The target was a bacterial ABC transporter domain-containing protein: MSSDPFISLQGVRKVYRSGGAEFLAVSDVTMDVAEGELVSLVGPSGCGKTTVMKILAGLHGADGGTVRIGNTNSPFDPTRDIGMVFQQALLLKWRTILENVLLPAEIVGLPMKAARERARDLLNLVGLAGFEQKYPQQLSGGMQQRTAIARAFIHDPKLILMDEPFGALDALTREQMNLEMLRIWRESGKTIIFVTHSIQEAVFLSSHCAVLTAGPAKMADYFAIDLPFPRDLPLKTTDAFGAYARRIYAKLGLGAA

The starting nanobody, numbered sequentially along its chain, was: QVQLVESGGGLVQAGGSLRLSCAASESTSSFVRIGWFRQAPGPEREFVATINVLGGRKYYRNSVKGRFTISRDNAKNTVYLQMNNMKPEDTAVYYCAARLKSDYPPGNRLTYWGQGTQVTVSS

Predicted structure:
Amino acid sequence: MSSDPFISLQGVRKVYRSGGAEFLAVSDVTMDVAEGELVSLVGPSGCGKTTVMKILAGLHGADGGTVRIGNTNSPFDPTRDIGMVFQQALLLKWRTILENVLLPAEIVGLPMKAARERARDLLNLVGLAGFEQKYPQQLSGGMQQRTAIARAFIHDPKLILMDEPFGALDALTREQMNLEMLRIWRESGKTIIFVTHSIQEAVFLSSHCAVLTAGPAKMADYFAIDLPFPRDLPLKTTDAFGAYARRIYAKLGLGAA
Amino acid sequence: QVQLVESGGGLVQAGGSLRLSCAASESTSSFVRIGWFRQAPGPEREFVATINVLGGRKYYRNSVKGRFTISRDNAKNTVYLQMNNMKPEDTAVYYCAARLKSDYPPGNRLTYWGQGTQVTVSS
């Protein structure tokens, strides 16, 4: 029904200033994201992906262009509707897994009896049913990251921002988490911006891919990933998957590779 | 195929109340999101109220906050819209709409719509 994008970035520019010097971090980022999409942001290290993510999170203002999140049919409250997942899970070691997931609900002041029930549902969603009373040091890195995802969801935000959430995991665990991420996305219906260096993750997970060039960040490409759903690991060996991967490689100018 | 059936519409005086019901052919726990939209004479359906099933968070259009309440009865597979202190501008066809967890492609686009129920508020 609604054709308005949930996120609209138009000509977004960001300059950092330090010691009298200016550093242009983002020169031109333009993209529209529909509600419920998973959009990957892919590019080399230091290309400004994190700066774009911070602008979306409301942590930085843009120095040029326009940033809009929300529309009449999907109102957005930046103080309430953002969930963050970082490469490190950043769990509080003295709190149980359940208590870690509840933390944003405590901060926002949500009714805690209802929040505990939601937290158990979220732990089930991320595959950690039965682990409520464990502590972070009792969990693998992948399990800690699943906890961080549940924590990001507890206050039911409309927008989830993930900054290389699986970057610290071994290859097998990362593939398992990619499969789980597709299921979590489908079952939650969240709008997700997924920052990654991995071309395979970008193609496998997303409905659209944004390719950013190195400094300053600039949109080299923005396109739909039309691979069929449901997606499973054999998809990665198909010619169609390979064609998308090669498109991203070409735009990244991997002459150094 | 999911069916959504609205009921409870009708004529009400300004300041009055109505309760709309949306009976779903599937368990409401199988939805991602379910809620109410309305269309007055004019070009666009507008958001009224929704529930995110995971987490239970309820969302309201600003013009109805404090007057309308959305709720869910899982035992009856029914979503309600309680409309109090109604105003003439609330006159519209009200639609129930939902998205199933099993829908593809992944997303939050509402894919199932009821036939609508007319609500008319007289001055």

All structures and outcomes described here came from computational prediction, and none from experiment.

The first variant carried P106M in the binder's CDR3, where proline rested against target residues W185, R186 and F229. The predicted effect was strongly negative. No reliable binding mode emerged, so the methionine's contacts were unknown. Proline's compact ring may have both fitted this surface and held the loop in shape, which a long, flexible side chain could not do.

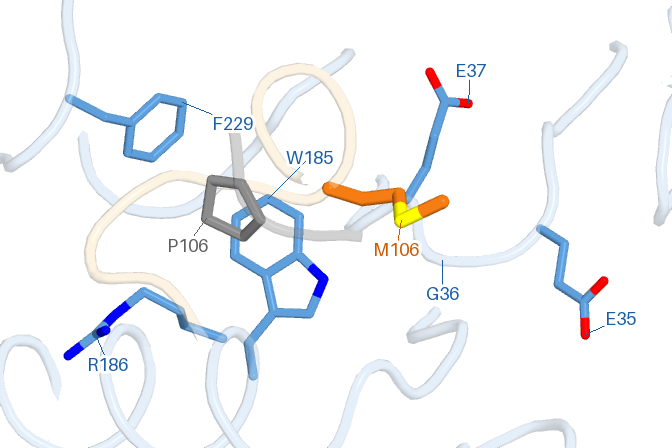
P106M near target W185, R186 and F229, with the old side chain in gray, the new one in orange and target residues in blue. In every panel, a dashed line is a polar contact in that particular model; the text follows the consensus of the predictions, so the two can differ.

Next door, G107E replaced a glycine that only grazed target G36, W185 and G189. This variant ranked far lower than the starting design and could not be placed on the target with confidence. The loop may have needed glycine's small size or its freedom to adopt unusual backbone angles.

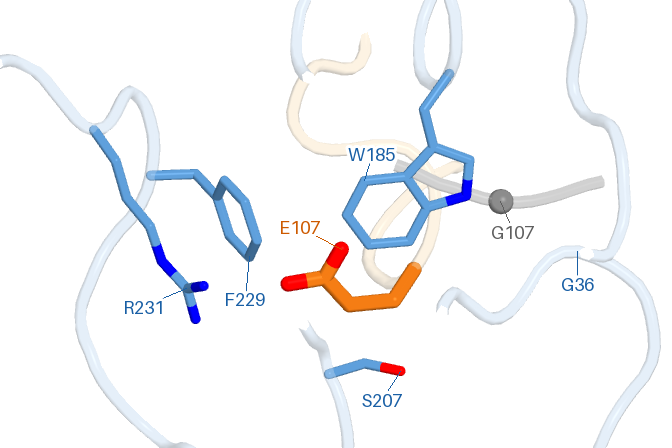
G107E with target G36, W185, S207, F229 and R231.

In CDR2, G55Q altered a glycine whose backbone formed a hydrogen bond with target R118. The mutation was predicted to be neutral and was not kept. Glutamine preserved that bond and leaned against target D156, while binder F37 picked up a contact with target M1. There seemed to be room for a side chain here, although this polar one brought no net gain.

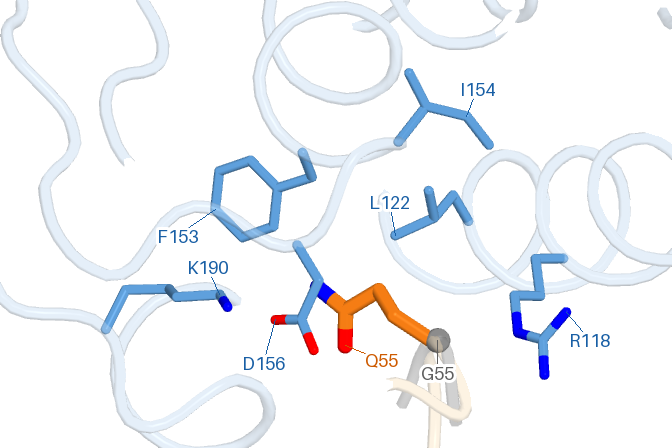
G55Q among target R118, L122, F153 and D156.

K101E reversed the charge of a CDR3 lysine that was hydrogen-bonded through its backbone to target R186. The modelled interface deteriorated severely, leaving no dependable pose. Glutamate could in principle make the same backbone bond, so the cause probably lay in the side chain, perhaps through repulsion from nearby target E187.

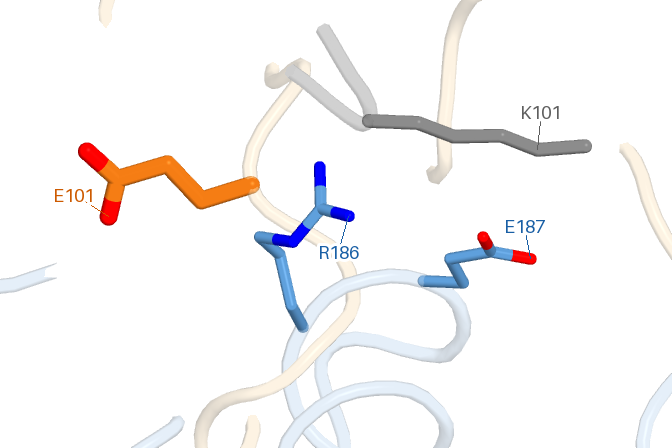
K101E beside target R186 and E187.

G55L returned to the CDR2 glycine and its backbone bond with target R118. This variant ranked higher and became the current lead. The hydrogen bond was no longer seen, but leucine nestled against target R118, L122 and D156. Since glutamine had made little difference, the gain plausibly came from nonpolar contact with L122 and the hydrocarbon stem of R118 on the target helix.

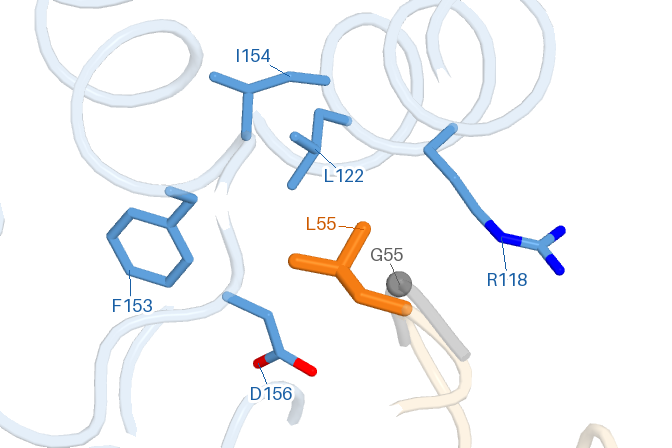
G55L with target R118, L122, F153, I154 and D156.

With L55 in place, G107P changed the CDR3 glycine that lay at the edge of target G36, W185 and G189. It was predicted to be highly deleterious. The new proline only brushed target A34, and binder P106 lost its packing against target W185, R186 and F229. New contacts from binder Y59 to the backbone of target D156 and from binder P105 to target W185 did not compensate. Restricting the backbone had probably pulled the neighboring proline out of position.

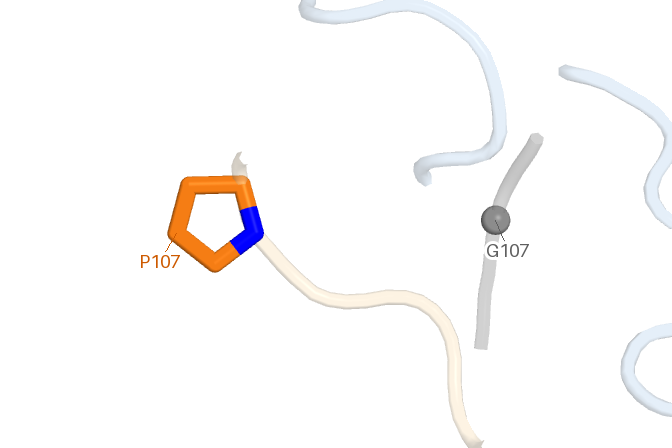
G107P in the binder's CDR3.

K101Y put an aromatic ring in place of the lysine whose backbone bonded to target R186. The variant ranked far below the current lead, and its position on the target was uncertain. With both an acidic and an uncharged replacement faring badly, repulsion alone was an insufficient explanation. Lysine's positive charge or its slender, flexible shape seemed to matter.

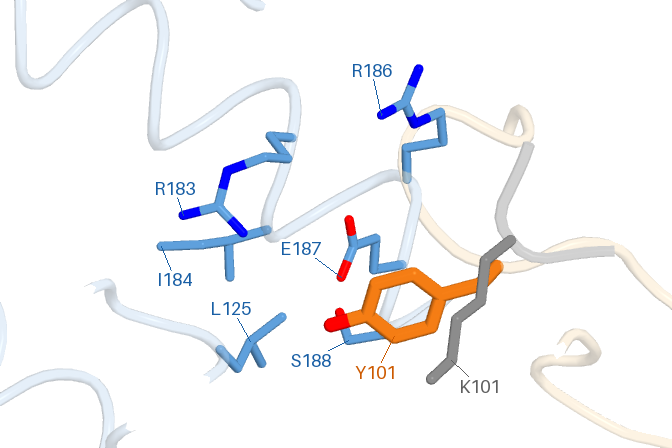
K101Y near target L125, R186, E187 and S188.

In CDR1, V32W enlarged a valine that sat against target E187 in the starting design. The predicted effect was markedly negative. No trustworthy complex was available to explain it, but tryptophan may simply have been too bulky for the space beside the end of the target helix.

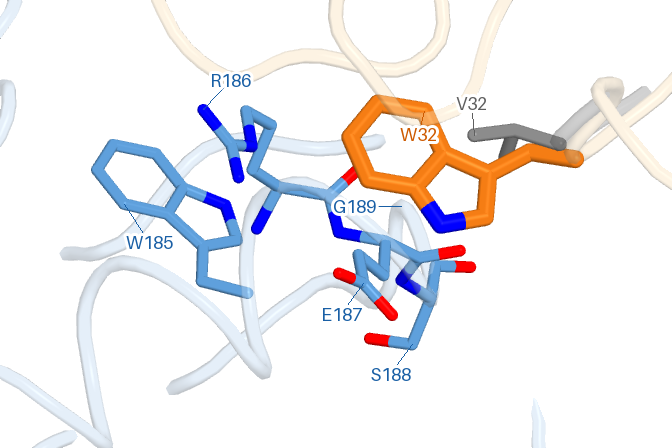
V32W alongside target W185 through G189.

P106L substituted a branched, nonpolar side chain for the proline lying on target W185, R186 and F229. This mutation was predicted to be very harmful and, like methionine, gave no convincing binding mode. Together the two results suggested that hydrophobicity was not enough at binder position 106, and that the ring's shape or backbone constraint was important.

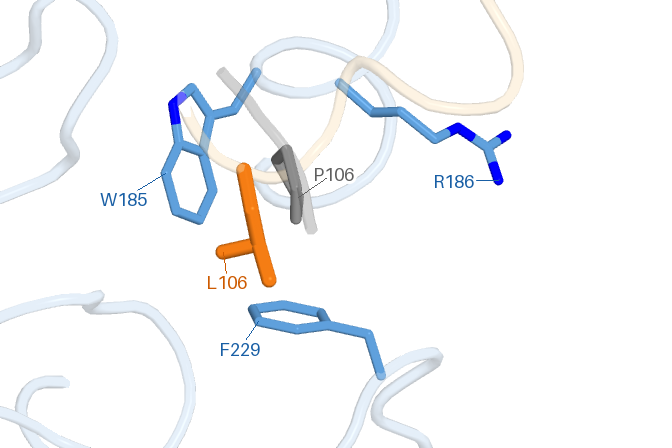
P106L with target W185, R186 and F229.

L55I exchanged the CDR2 leucine, which contacted target R118, L122 and D156, for its isomer. The variant ranked lower, so leucine stayed. Isoleucine still touched target R118 and D156 and restored the backbone bond to R118, but it no longer packed against L122. Hydrogen bonds to target D156 also shifted, with gains at binder N52 and Y59 and a loss at R57. Branching closer to the backbone probably made the side chain a poorer fit to the helix.

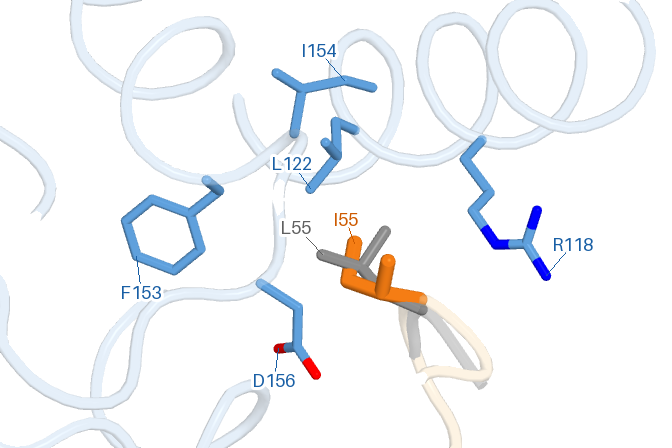
L55I among target R118, L122, F153 and D156.

N108D introduced a negative charge at a CDR3 asparagine that lay against target E35 and G189. The modelled interface deteriorated sharply. Aspartate kept contact with target E35 and formed a backbone-to-backbone hydrogen bond with it, but this left two acidic side chains close together. Their repulsion likely outweighed the new bond.

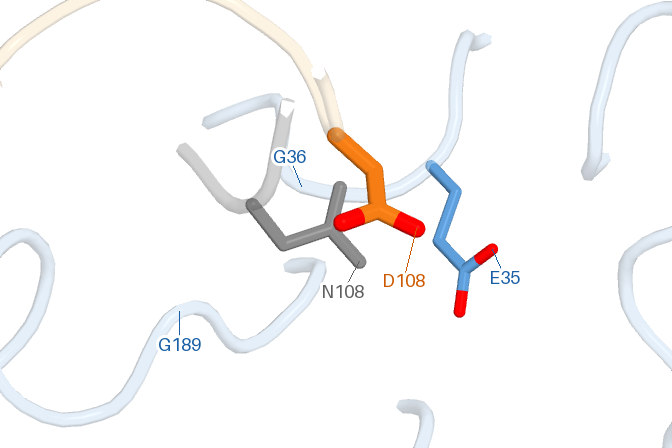
N108D beside target E35, G36 and G189.

N108G removed the same asparagine side chain from its place against target E35 and G189. The mutation was predicted to be beneficial and joined G55L in the current lead. Glycine made only glancing contact with target E35 and G36. Elsewhere, binder N52 gained a hydrogen bond and packing with target D156, and binder K101 settled against target R186. Meanwhile, binder Y104 lost its contact with target P230, and binder P105 and P106 lost theirs with target F229. A smaller, more flexible residue may have let the nanobody seat itself better, though no single contact explained the gain.

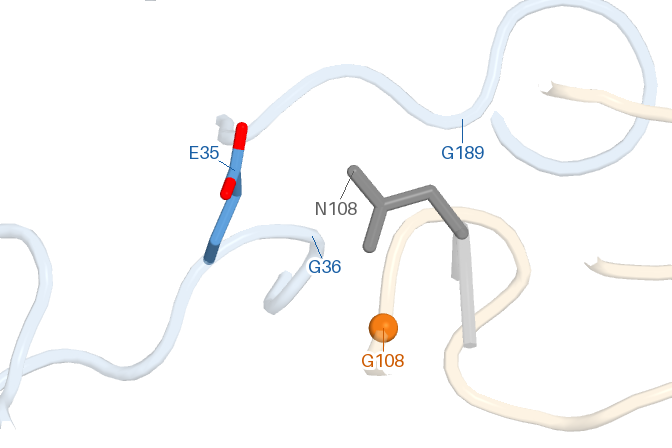
N108G beside target E35, G36 and G189.

In this new background, G107D replaced a glycine that now skimmed target E35, G36 and G189. The variant ranked much lower. Aspartate made little contact beyond brushing target A34 and E35. In CDR2, binder N52 lost its hold on target D156 and binder L55 no longer reached target F153, although framework residues F37 and F47 gained contacts with target M1 and N73, respectively. Charge may have contributed, but the similar results for glutamate and proline pointed to a need for glycine itself.

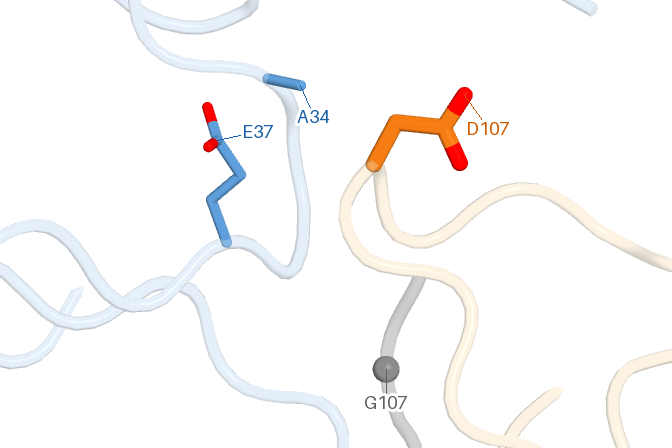
G107D near target A34 and E37.

L55F placed a larger, aromatic side chain where the current lead's leucine fitted against target R118, L122, F153 and D156. The predicted effect was strongly negative. Phenylalanine retained these partners except F153, while binder R57 lost its backbone bond to target D156 and binder K101 lost its packing on target R186. A new salt bridge from binder R33 to target E35 and a contact from binder R109 to target M1 did not make up the difference. As with isoleucine, shape appeared to count for more than nonpolar character alone.

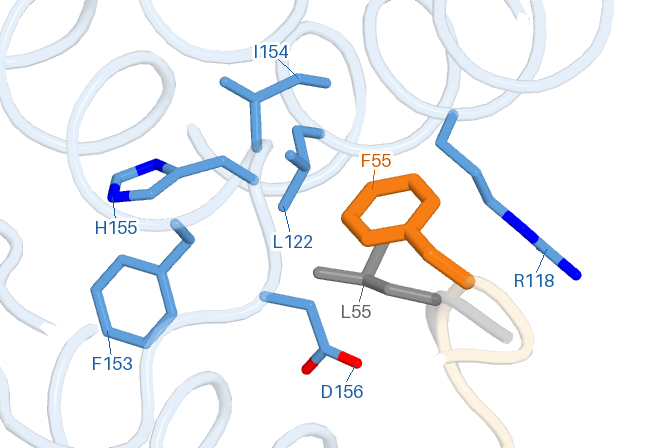
L55F with target R118, L122, F153 and D156.

L54S put a small polar residue in place of the adjacent CDR2 leucine, which rested on target S188. It was predicted to be severely deleterious, and no credible pose was found. Serine presumably could not cover the surface that leucine had buried.

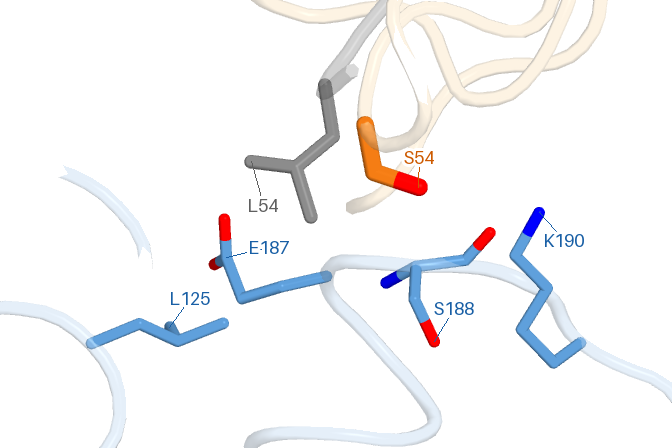
L54S near target L125, E187, S188 and K190.

G56R added a long, positively charged side chain to a CDR2 glycine that had scarcely contacted target D156. The modelled interface deteriorated greatly, even though arginine formed salt bridges with target E117 and D121. Its neighbor, binder R57, lost a salt bridge with target D81 and a backbone bond to target D156, and came close to the like charge of target R118. Binder R57 and Y59 did gain hydrogen bonds, to the backbone of target H155 and to target D156, respectively. Disturbing R57 apparently cost more than these new interactions returned.

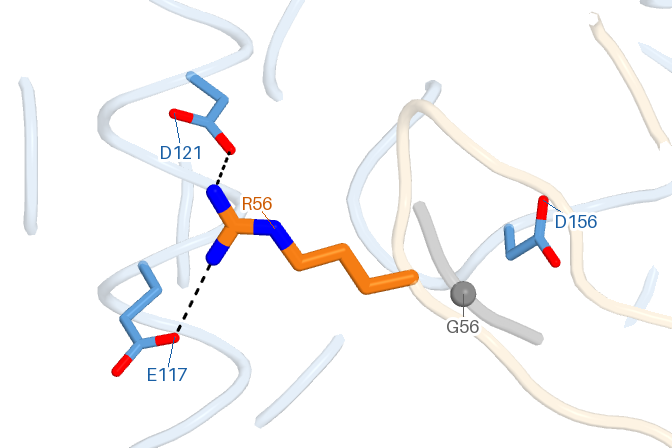
G56R with target E117, D121 and D156.

The best design overall carried G55L and N108G. It ranked far higher than the starting nanobody, and its interface was predicted with moderate confidence.

Its sequence was: QVQLVESGGGLVQAGGSLRLSCAASESTSSFVRIGWFRQAPGPEREFVATINVLLGRKYYRNSVKGRFTISRDNAKNTVYLQMNNMKPEDTAVYYCAARLKSDYPPGGRLTYWGQGTQVTVSS

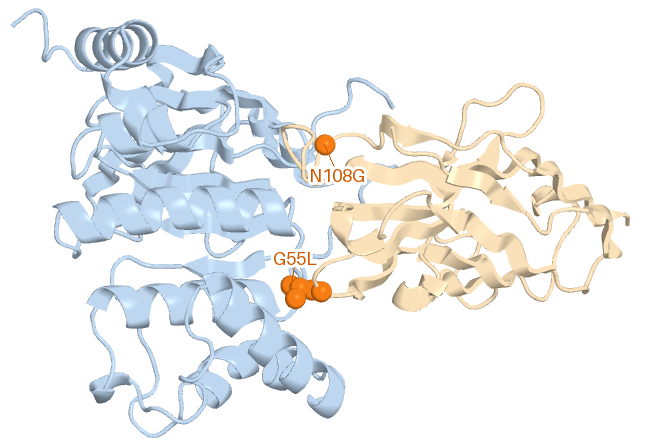
The final complex, with the target in pale blue, the binder in pale orange and the G55L and N108G sites as orange spheres.

Taken together, the predictions favored a binder that engaged this target mainly through CDR2 and CDR3. In CDR2, they preferred leucine at position 55, against target R118, L122, F153 and D156, over glycine, glutamine, isoleucine or phenylalanine. Beside it, binder L54 covered target S188, binder N52 and R57 formed hydrogen bonds with target D156, R57 also paired with target D81, and binder Y59 lay on target K158. In CDR3, they favored lysine at 101, which ended in a salt bridge with target E187, and proline at 106, which joined binder Y104 and P105 around target W185 and R186. The roles of binder N52, R57, Y59, Y104 and P105 rested on modelled contacts alone, since none was mutated.

The predictions also favored keeping the binder compact around these contacts, with valine at 32 and glycine at 56, 107 and 108. They disfavored acidic residues at 101, 107 and 108, aromatic bulk at 32, 55 and 101, serine at 54, replacement of either member of the P106–G107 pair, and new salt bridges gained at the expense of the network around R57.